# Mutating a nanobody against a Ruminiclostridium CXXX repeat system protein

A tryptophan on one of the target's helices is the most distinctive residue of this site, which also takes in charged helical surface, a loop and a short stretch of strands. The target is the CXXX repeat peptide modification system protein from Ruminiclostridium herbifermentans, possibly just one domain of it, and the binder is a 122-residue nanobody (VHH).

Target sequence: MKEFIGKVTEEEKNEMLNLHKKKMGLEELPSRLDSIGLSDITKNIVLEKIILESQKVKADVQAWWNRMFEKYNWKKEEGKACHINFETREIFFD

Starting nanobody: QVQLQESGGGLVQAGGSLRLSCAASGNIFRLNDMGWYRQAPGKEREFVAGITYDGSTDYADSVKGRFTISRDNAKNTVYLQMNSLKPEDTAVYYCAVISGYLGGGIYFVDYWGQGTQVTVSS

Predicted starting complex, target first:
């Protein structure tokens, strides 16, 4: 059952939404590589770059969550998943 | 975008074993950290096991030594091998895409699966 924690500003929500969109875009790229008919060597080089960019986005997502928990002084609860509703800007534990 | 489909749940006697599978759609599996959570009746959902995109694992204390998480990037599938099952392991098990780690055992989840029921009879 979801536990409401708090709410972020529109600007803060947009920051995470942009990171989410970048993540989704990177997630679609491997299938596009498969459809283009590149050599195996070229595919592996591009895939390595996609993985590196994905890890940069994950770091930015991590940093965003750290900033929100610090700014709003939300209580950390071990073993629970945390997520945002982009429509309402609300933050929940599951 | 990402859809997660769990399978392998069922009824098993205490001391038995089950293997859960979670297939991810969208050709993005190898980019993501994955995890398993569970929710028993009347309880809050809790972390069970996690595996990073490059294979490092983490486990809740209650399952260490009995459960093993693994991944097969060629099949876009994460597995949870559950051995020495106990009645307290009875729960709905959820596959998850993990987007981050706050510290203190808190993981941020992007996507949840639909869940698969595991029932361990005594």
């Amino acid at each position: 059952m979801k536990e409401f924690i708090g709410k972020v500003t529109e600007e803060e929500k947009n920051e995470m939404l942009n990171l989410h969109k970048k993540k989704m875009g990177l997630e679609e790229l491997p299938s596009r590589l498969d459809s283009i008919g590149l050599s195996d060597i070229t595919k592996n080089i591009v895939l390595e770059k996609i993985i590196l960019e994905s890890q940069k986005v994950k770091a930015d997502v991590q940093a965003w969550w750290n900033r929100m928990f610090e700014k709003y002084n939300w209580k950390k609860e071990e073993g629970k998943a945390c997520h945002i509703n982009f429509e309402t800007r609300e933050i929940f534990f599951d | 975008q990402v859809q997660l489909q769990e399978s392998g749940g069922g009824l098993v006697q205490a001391g038995g074993s089950l293997r859960l599978s979670c297939a991810a759609s969208g050709n993005i599996f190898r980019l993501n950290d994955m995890g398993w959570y569970r929710q028993a009746p009347g309880k809050e959902r809790e972390f069970v096991a996690g595996i990073t995109y490059d294979g490092s694992t983490d486990y809740a204390d209650s399952v260490k030594g009995r459960f093993t998480i693994s991944r097969d990037n060629a099949k876009n599938t994460v597995y949870l091998q559950m051995n020495s099952l106990k009645p307290e392991d009875t729960a709905v098990y959820y596959c998850a895409v993990i987007s981050g780690y706050l510290g203190g055992g808190i993981y941020f989840v992007d996507y949840w699966g639909q869940g698969t029921q595991v029932t361990v009879s005594s």

Every structure and every effect on binding here comes from computation, and none from experiment. Numbering runs sequentially along each chain and follows no antibody scheme.

At the start, the nanobody's CDR1 lies against target E27, L47, I50, I51 and K58. Its CDR3 reaches the tryptophan, W65, along with target F69, the loop from K76 to G79, and strand residues A81 and C82. Each round applies a script-chosen mutation to the working design, meaning the best one so far.

## Round 1: I28K

According to the prediction, the I28K variant binds no differently from the working design. In CDR1, I28 rests against target E27. Lysine keeps that contact and adds a salt bridge to target E28, but exposed ion pairs often only repay the cost of shedding water, which may apply here. I28 stays.

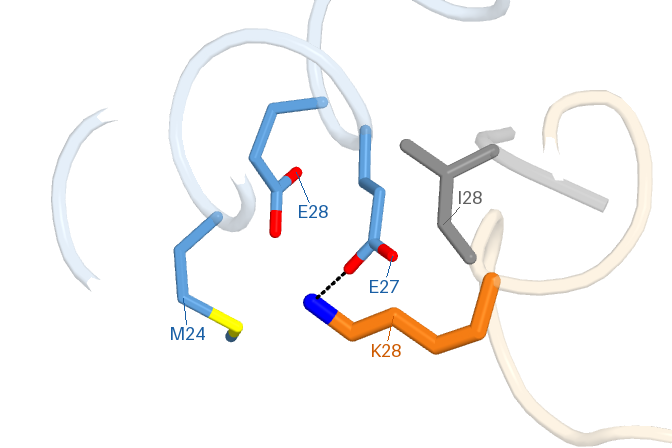
I28K beside target M24, E27 and E28, with the old side chain gray, the new one orange and target residues blue. Here and below, any dashes link polar atoms that lie close in one sampled model; a bond that most other predictions lack is treated as absent in the text.

## Round 2: F108K

As a result of F108K, predicted affinity falls. The CDR3 phenylalanine sits against target W65, F69 and C82, whereas the lysine variant cannot be placed reliably on the target. A charged amine is probably a poor substitute for a ring in such nonpolar surroundings, and F108 is kept.

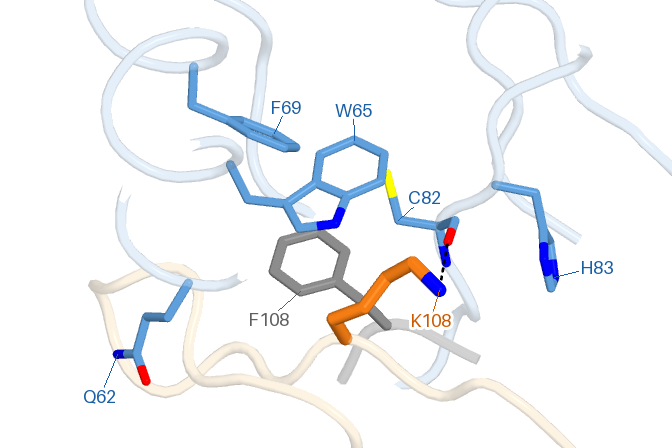
F108K with target Q62, W65, F69, C82 and H83.

## Round 3: N32L

N32L versus the working design: modelled binding is worse. N32 in CDR1 only grazes target K23, E27 and K58, yet with leucine there the model finds no convincing complex. Those neighbors are all charged, so a polar amide plausibly suits them better than a hydrocarbon. N32 stays.

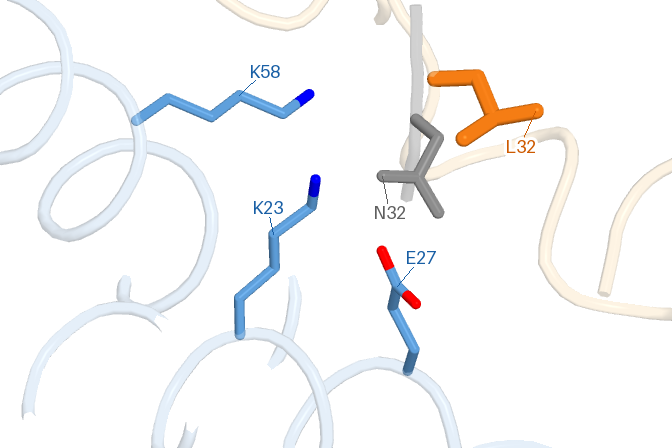
N32L with target K23, E27 and K58.

## Round 4: L31I

The prediction has L31I binding about as well as the working design. This CDR1 residue keeps its contact with target E27 and its backbone hydrogen bond to K58, but loses target I50 and I51. Elsewhere, binder Y107 gains a backbone bond with target C82, binder F108 leaves target F69, and binder D110 nears the like-charged target E27. The changes may cancel, and L31 is kept.

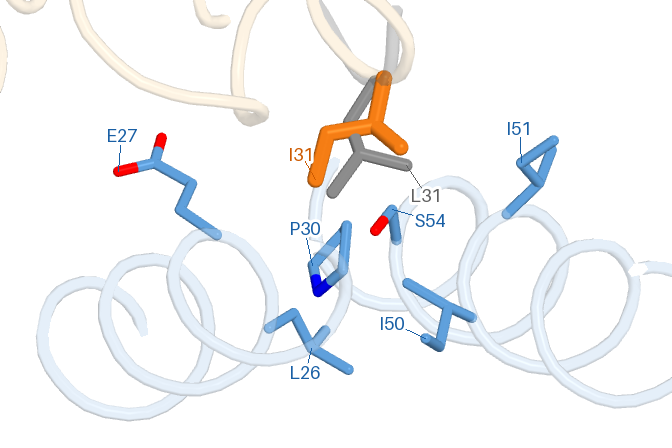
L31I with target L26, E27, P30, I50, I51 and S54.

## Round 5: L102S

With L102S, predicted affinity is neither gained nor lost. The CDR3 leucine leans on target N66, F69 and K76, while serine just brushes Q62, N66 and K76. Binder Y37 picks up target G79. The leucine's packing seems dispensable, but with no gain, L102 stays.

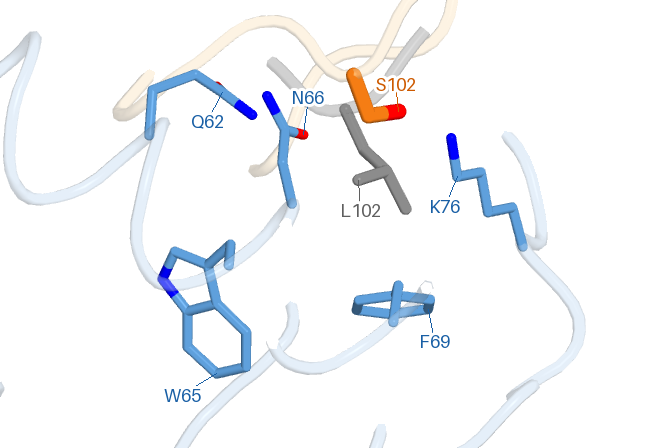
L102S with target Q62, W65, N66, F69 and K76.

## Round 6: L102T

Set against the working design, L102T is equivalent in computed binding. Threonine gives up the leucine's contacts and only skims target Q62, and the salt bridge from binder D33 to target K58 also goes. A small polar residue again appears acceptable here, though it is not adopted.

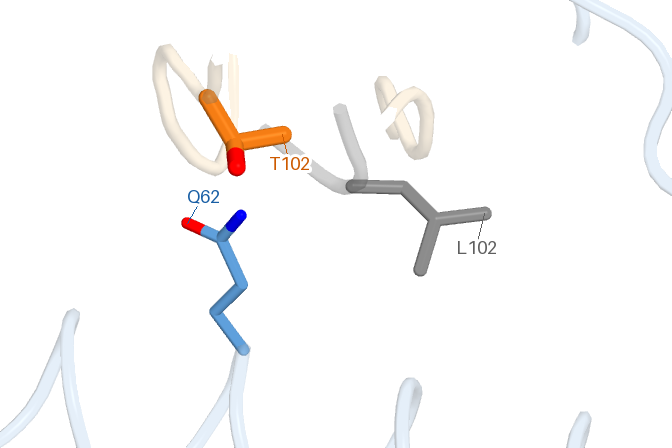
L102T near target Q62, with the old binder laid onto the new pose.

## Round 7: G104A

The G104A variant is predicted to bind much like the working design. Either residue at this CDR3 position makes only glancing contact with target E78, and binder L102 loses target K76. The methyl group seems to fit without finding a partner, so G104 remains.

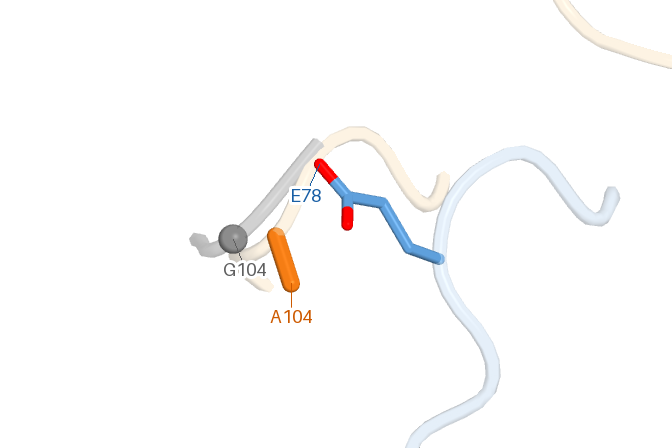
G104A next to target E78.

## Round 8: V97A

V97A leaves expected affinity where it was. At the base of CDR3, neither valine nor alanine has a lasting target contact, which probably explains the indifference. A backbone bond appears between binder Y107 and target C82 without improving the result. V97 stays.

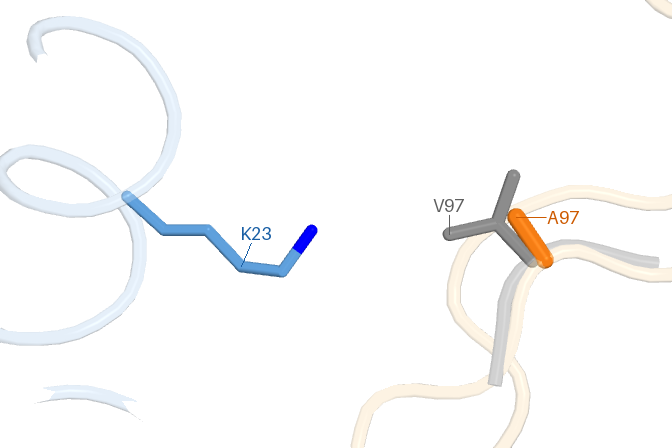
V97A with target K23.

## Round 9: S99L

Comparing S99L with the working design gives a tie in modelled binding. The CDR3 serine lightly touches target K58 and V61, and leucine extends that to K23 without settling against any of them. Binder L31 gains a backbone hydrogen bond to target Q55, while binder D33 loses its bridge to target K58. S99 is kept.

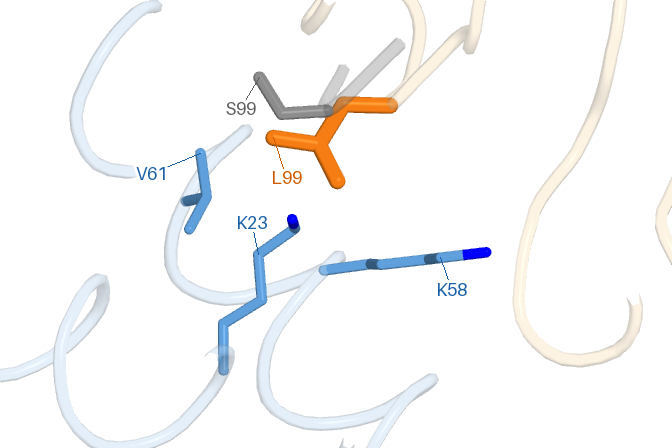
S99L with target K23, K58 and V61.

## Round 10: Y111R

According to the prediction, Y111R binds far better than the working design. The tyrosine, at the end of CDR3, hardly reaches target M24. Arginine forms a salt bridge with target E27, despite lying near the positive target K23.

Binder R30, L31 and R45 also gain contacts with target I51, S54 and D94, respectively. Binder L31 loses its backbone bond to target K58, and binder L102 loses target N66. The likely driver is a nearly idle side chain becoming a charge partner, perhaps helped by the wider resettling. Y111R enters the working design.

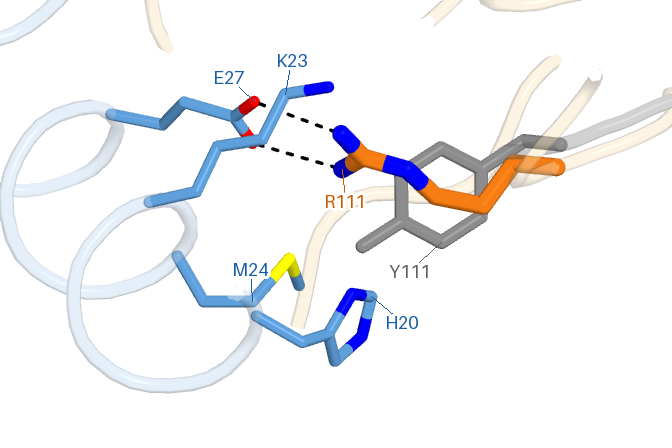
Y111R with target H20, K23, M24 and E27.

## Round 11: F108L

As a result of F108L, predicted affinity drops sharply. Leucine still meets target W65 and C82 but misses F69. Binder D33, Y37 and R45 lose target K58, A81 and D94, respectively, although binder L31 and L102 gain backbone bonds to target K58 and K76.

Since both lysine and leucine do worse, the patch seems to need the size and flat shape of a ring, beyond mere hydrophobicity. F108 stays.

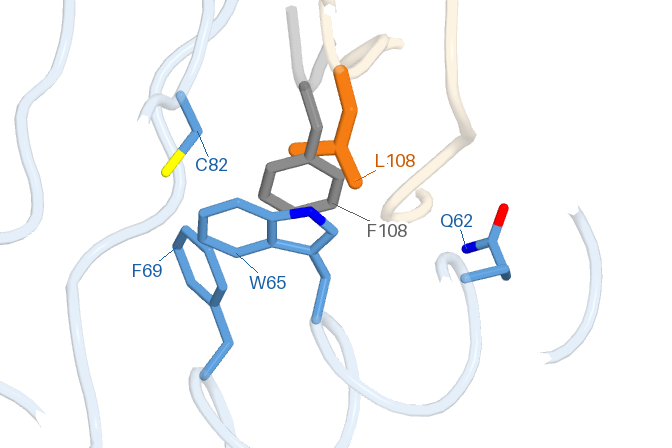
F108L with target Q62, W65, F69 and C82.

## Round 12: G104A

G104A versus the working design, which now carries R111: predicted binding is again equivalent. Glycine and alanine both just graze target E78 and G79, and binder R30 slips off target I51. The methyl still has no evident job, and G104 is kept.

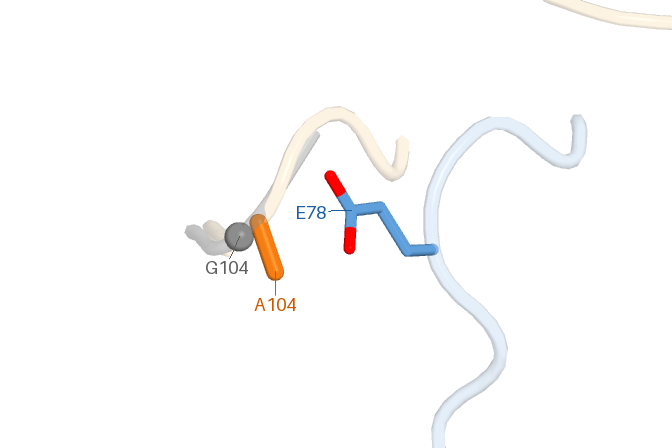
G104A alongside target E78.

## Round 13: L102W

The model predicts far weaker binding for L102W than for the working design. Tryptophan keeps the leucine's contacts with target F69 and K76 and adds N66, but binder R30 loses target I51 and binder I106 loses target E78. Given that serine and threonine were tolerated, the bulky indole may be pushing the loop out of place. L102 stays.

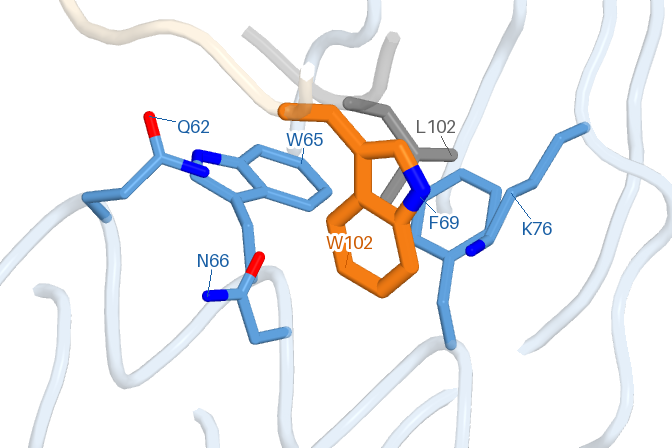
L102W with target Q62, W65, N66, F69 and K76.

## Round 14: I106L

With I106L, computed affinity is essentially unchanged. In CDR3, isoleucine lies along target K76, E77 and E78, whereas leucine turns toward F69, K76, K80 and F93. Binder V109 and W112 also gain hydrogen bonds to target H83. The extra contacts bring no net benefit, so I106 is kept.

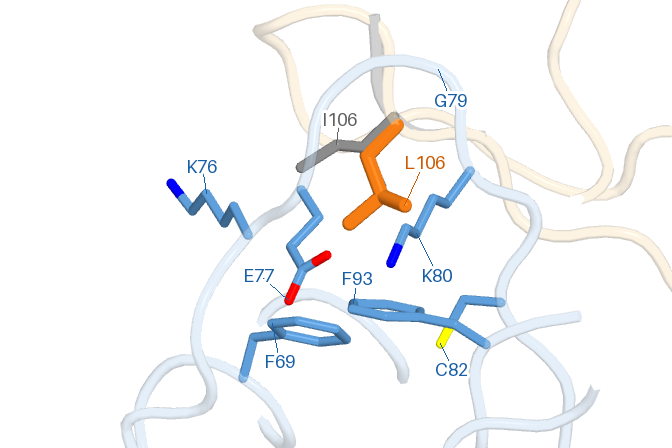
I106L with target F69, K76, E77, G79, K80, C82 and F93.

## Round 15: I106K

Against the working design, I106K comes out far worse in modelled binding. Isoleucine's neighbors, target E77 and E78, might look inviting for a lysine, but the variant yields no dependable binding arrangement. Target K76 and K80 are also close, so repulsion or partial burial of the charge is a possible cause. I106 stays.

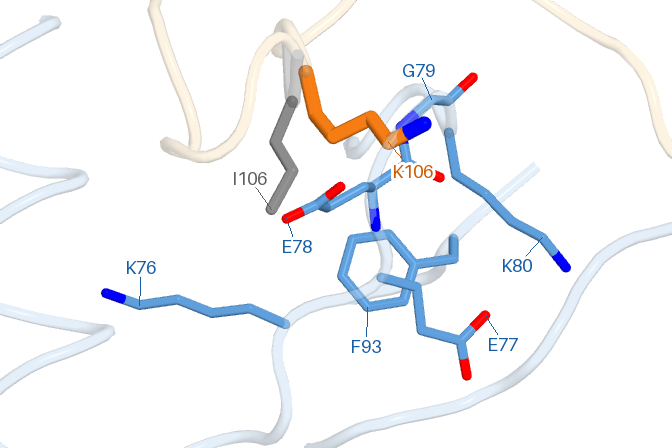
I106K, laid onto the earlier design's pose, with target K76, E77, E78, G79, K80 and F93.

## Round 16: G105N

According to the prediction, G105N binds better than the working design. Both residues at this CDR3 position make a backbone-to-backbone hydrogen bond with target G79. The differences lie elsewhere: binder I106 gains target F93, binder V109 touches and hydrogen-bonds to target H83, and binder R30 loses target I51.

The new side chain has no clear contact to explain the gain. Asparagine tolerates many glycine-like backbone angles while being less flexible, so it may steady the loop. G105N is carried forward.

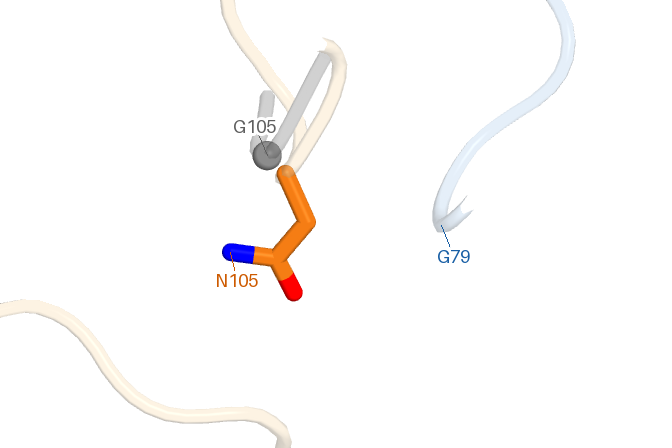
G105N beside target G79.

## Round 17: Y101D

Y101D neither raises nor lowers predicted affinity. This CDR3 residue hydrogen-bonds to target Q62 through its backbone, and aspartate does so just as tyrosine does. That probably explains why such a drastic side-chain swap passes unnoticed. Y101 stays.

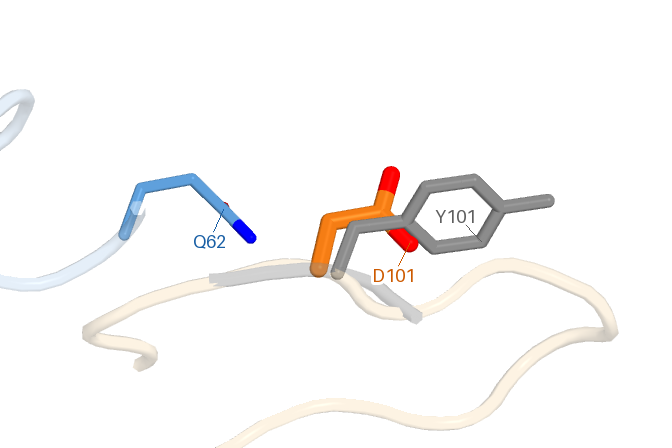
Y101D beside target Q62.

## Round 18: G100R

G100R versus the working design: computed binding is far worse. The CDR3 glycine has only faint contact with target Q62, and the arginine variant cannot be docked with confidence. Contacts do not explain this, though the loop may need glycine's small size or backbone freedom. G100 is kept.

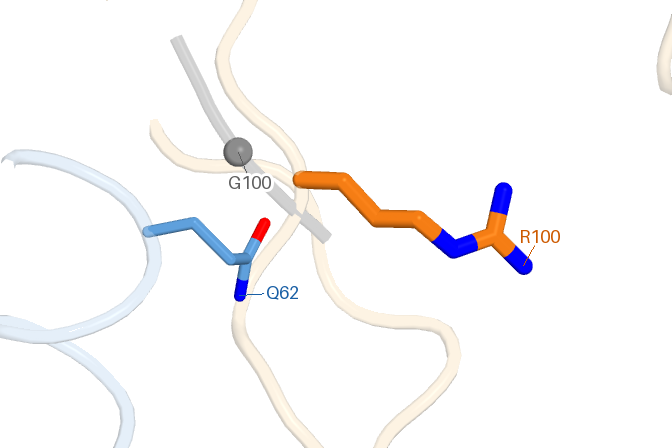
G100R near target Q62, with the variant laid onto the earlier design's pose.

## Round 19: I106T

The I106T variant is predicted to bind better than the working design. Isoleucine lies against target K76, E77, E78 and F93, while threonine hydrogen-bonds to the backbone of target E77 and G79. Binder L102 now reaches target F93, and binder N105 trades its backbone bond with target G79 for one to E78.

With leucine neutral and lysine damaging, the position appears to accept uncharged residues and to reward a short one whose hydroxyl can engage the loop's backbone. I106T is adopted.

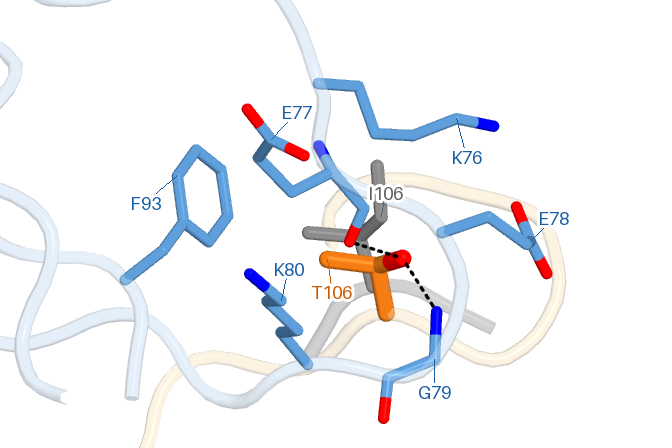
I106T with target K76, E77, E78, G79, K80 and F93.

## The resulting design

The best design overall carries G105N, I106T and Y111R, all in CDR3. It is predicted to bind far better than the starting nanobody, with a confidently modelled interface.

Final sequence: QVQLQESGGGLVQAGGSLRLSCAASGNIFRLNDMGWYRQAPGKEREFVAGITYDGSTDYADSVKGRFTISRDNAKNTVYLQMNSLKPEDTAVYYCAVISGYLGGNTYFVDRWGQGTQVTVSS

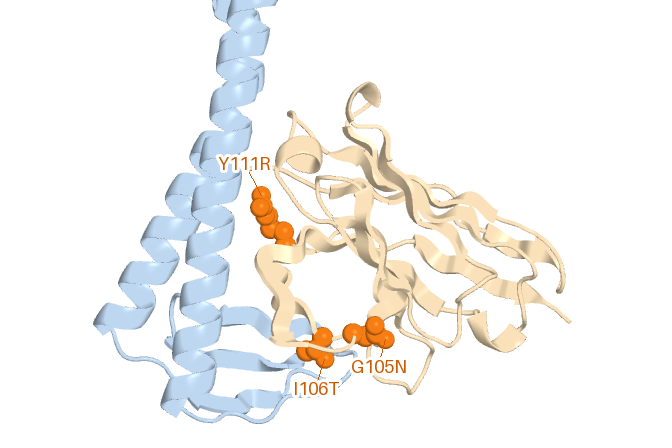
The whole final complex, with the target pale blue, the binder pale orange and the side chains that differ from the start as orange spheres.

## What this target wants from a binder

The predictions favor an aromatic ring at binder position 108, against target W65, F69 and C82. On the charged helix they favor arginine at binder 111, paired with target E27, and a polar residue at binder 32, where asparagine ends up hydrogen-bonded to target K23 and E27. Along the target loop from E77 to G79, they favor asparagine at binder 105 and threonine at 106.

In the final model, binder Y107 and V109 also pair backbones with target C82, and binder L31 covers target I50 and I51. Binder D33, E44 and D110 bridge to target K58, K80 and K23, respectively. Most of these were never mutated, so their individual worth is uncertain.

The predictions argue against lysine or leucine at binder 108, leucine at 32, arginine at 100, tryptophan at 102 and lysine at 106. Binder positions 28, 31, 97, 99, 101 and 104 tolerate the substitutions tried, and 102 accepts small polar residues. Light contact does not make a position safe to change, as binder N32 and G100 show, and added contacts do not by themselves mean stronger predicted binding.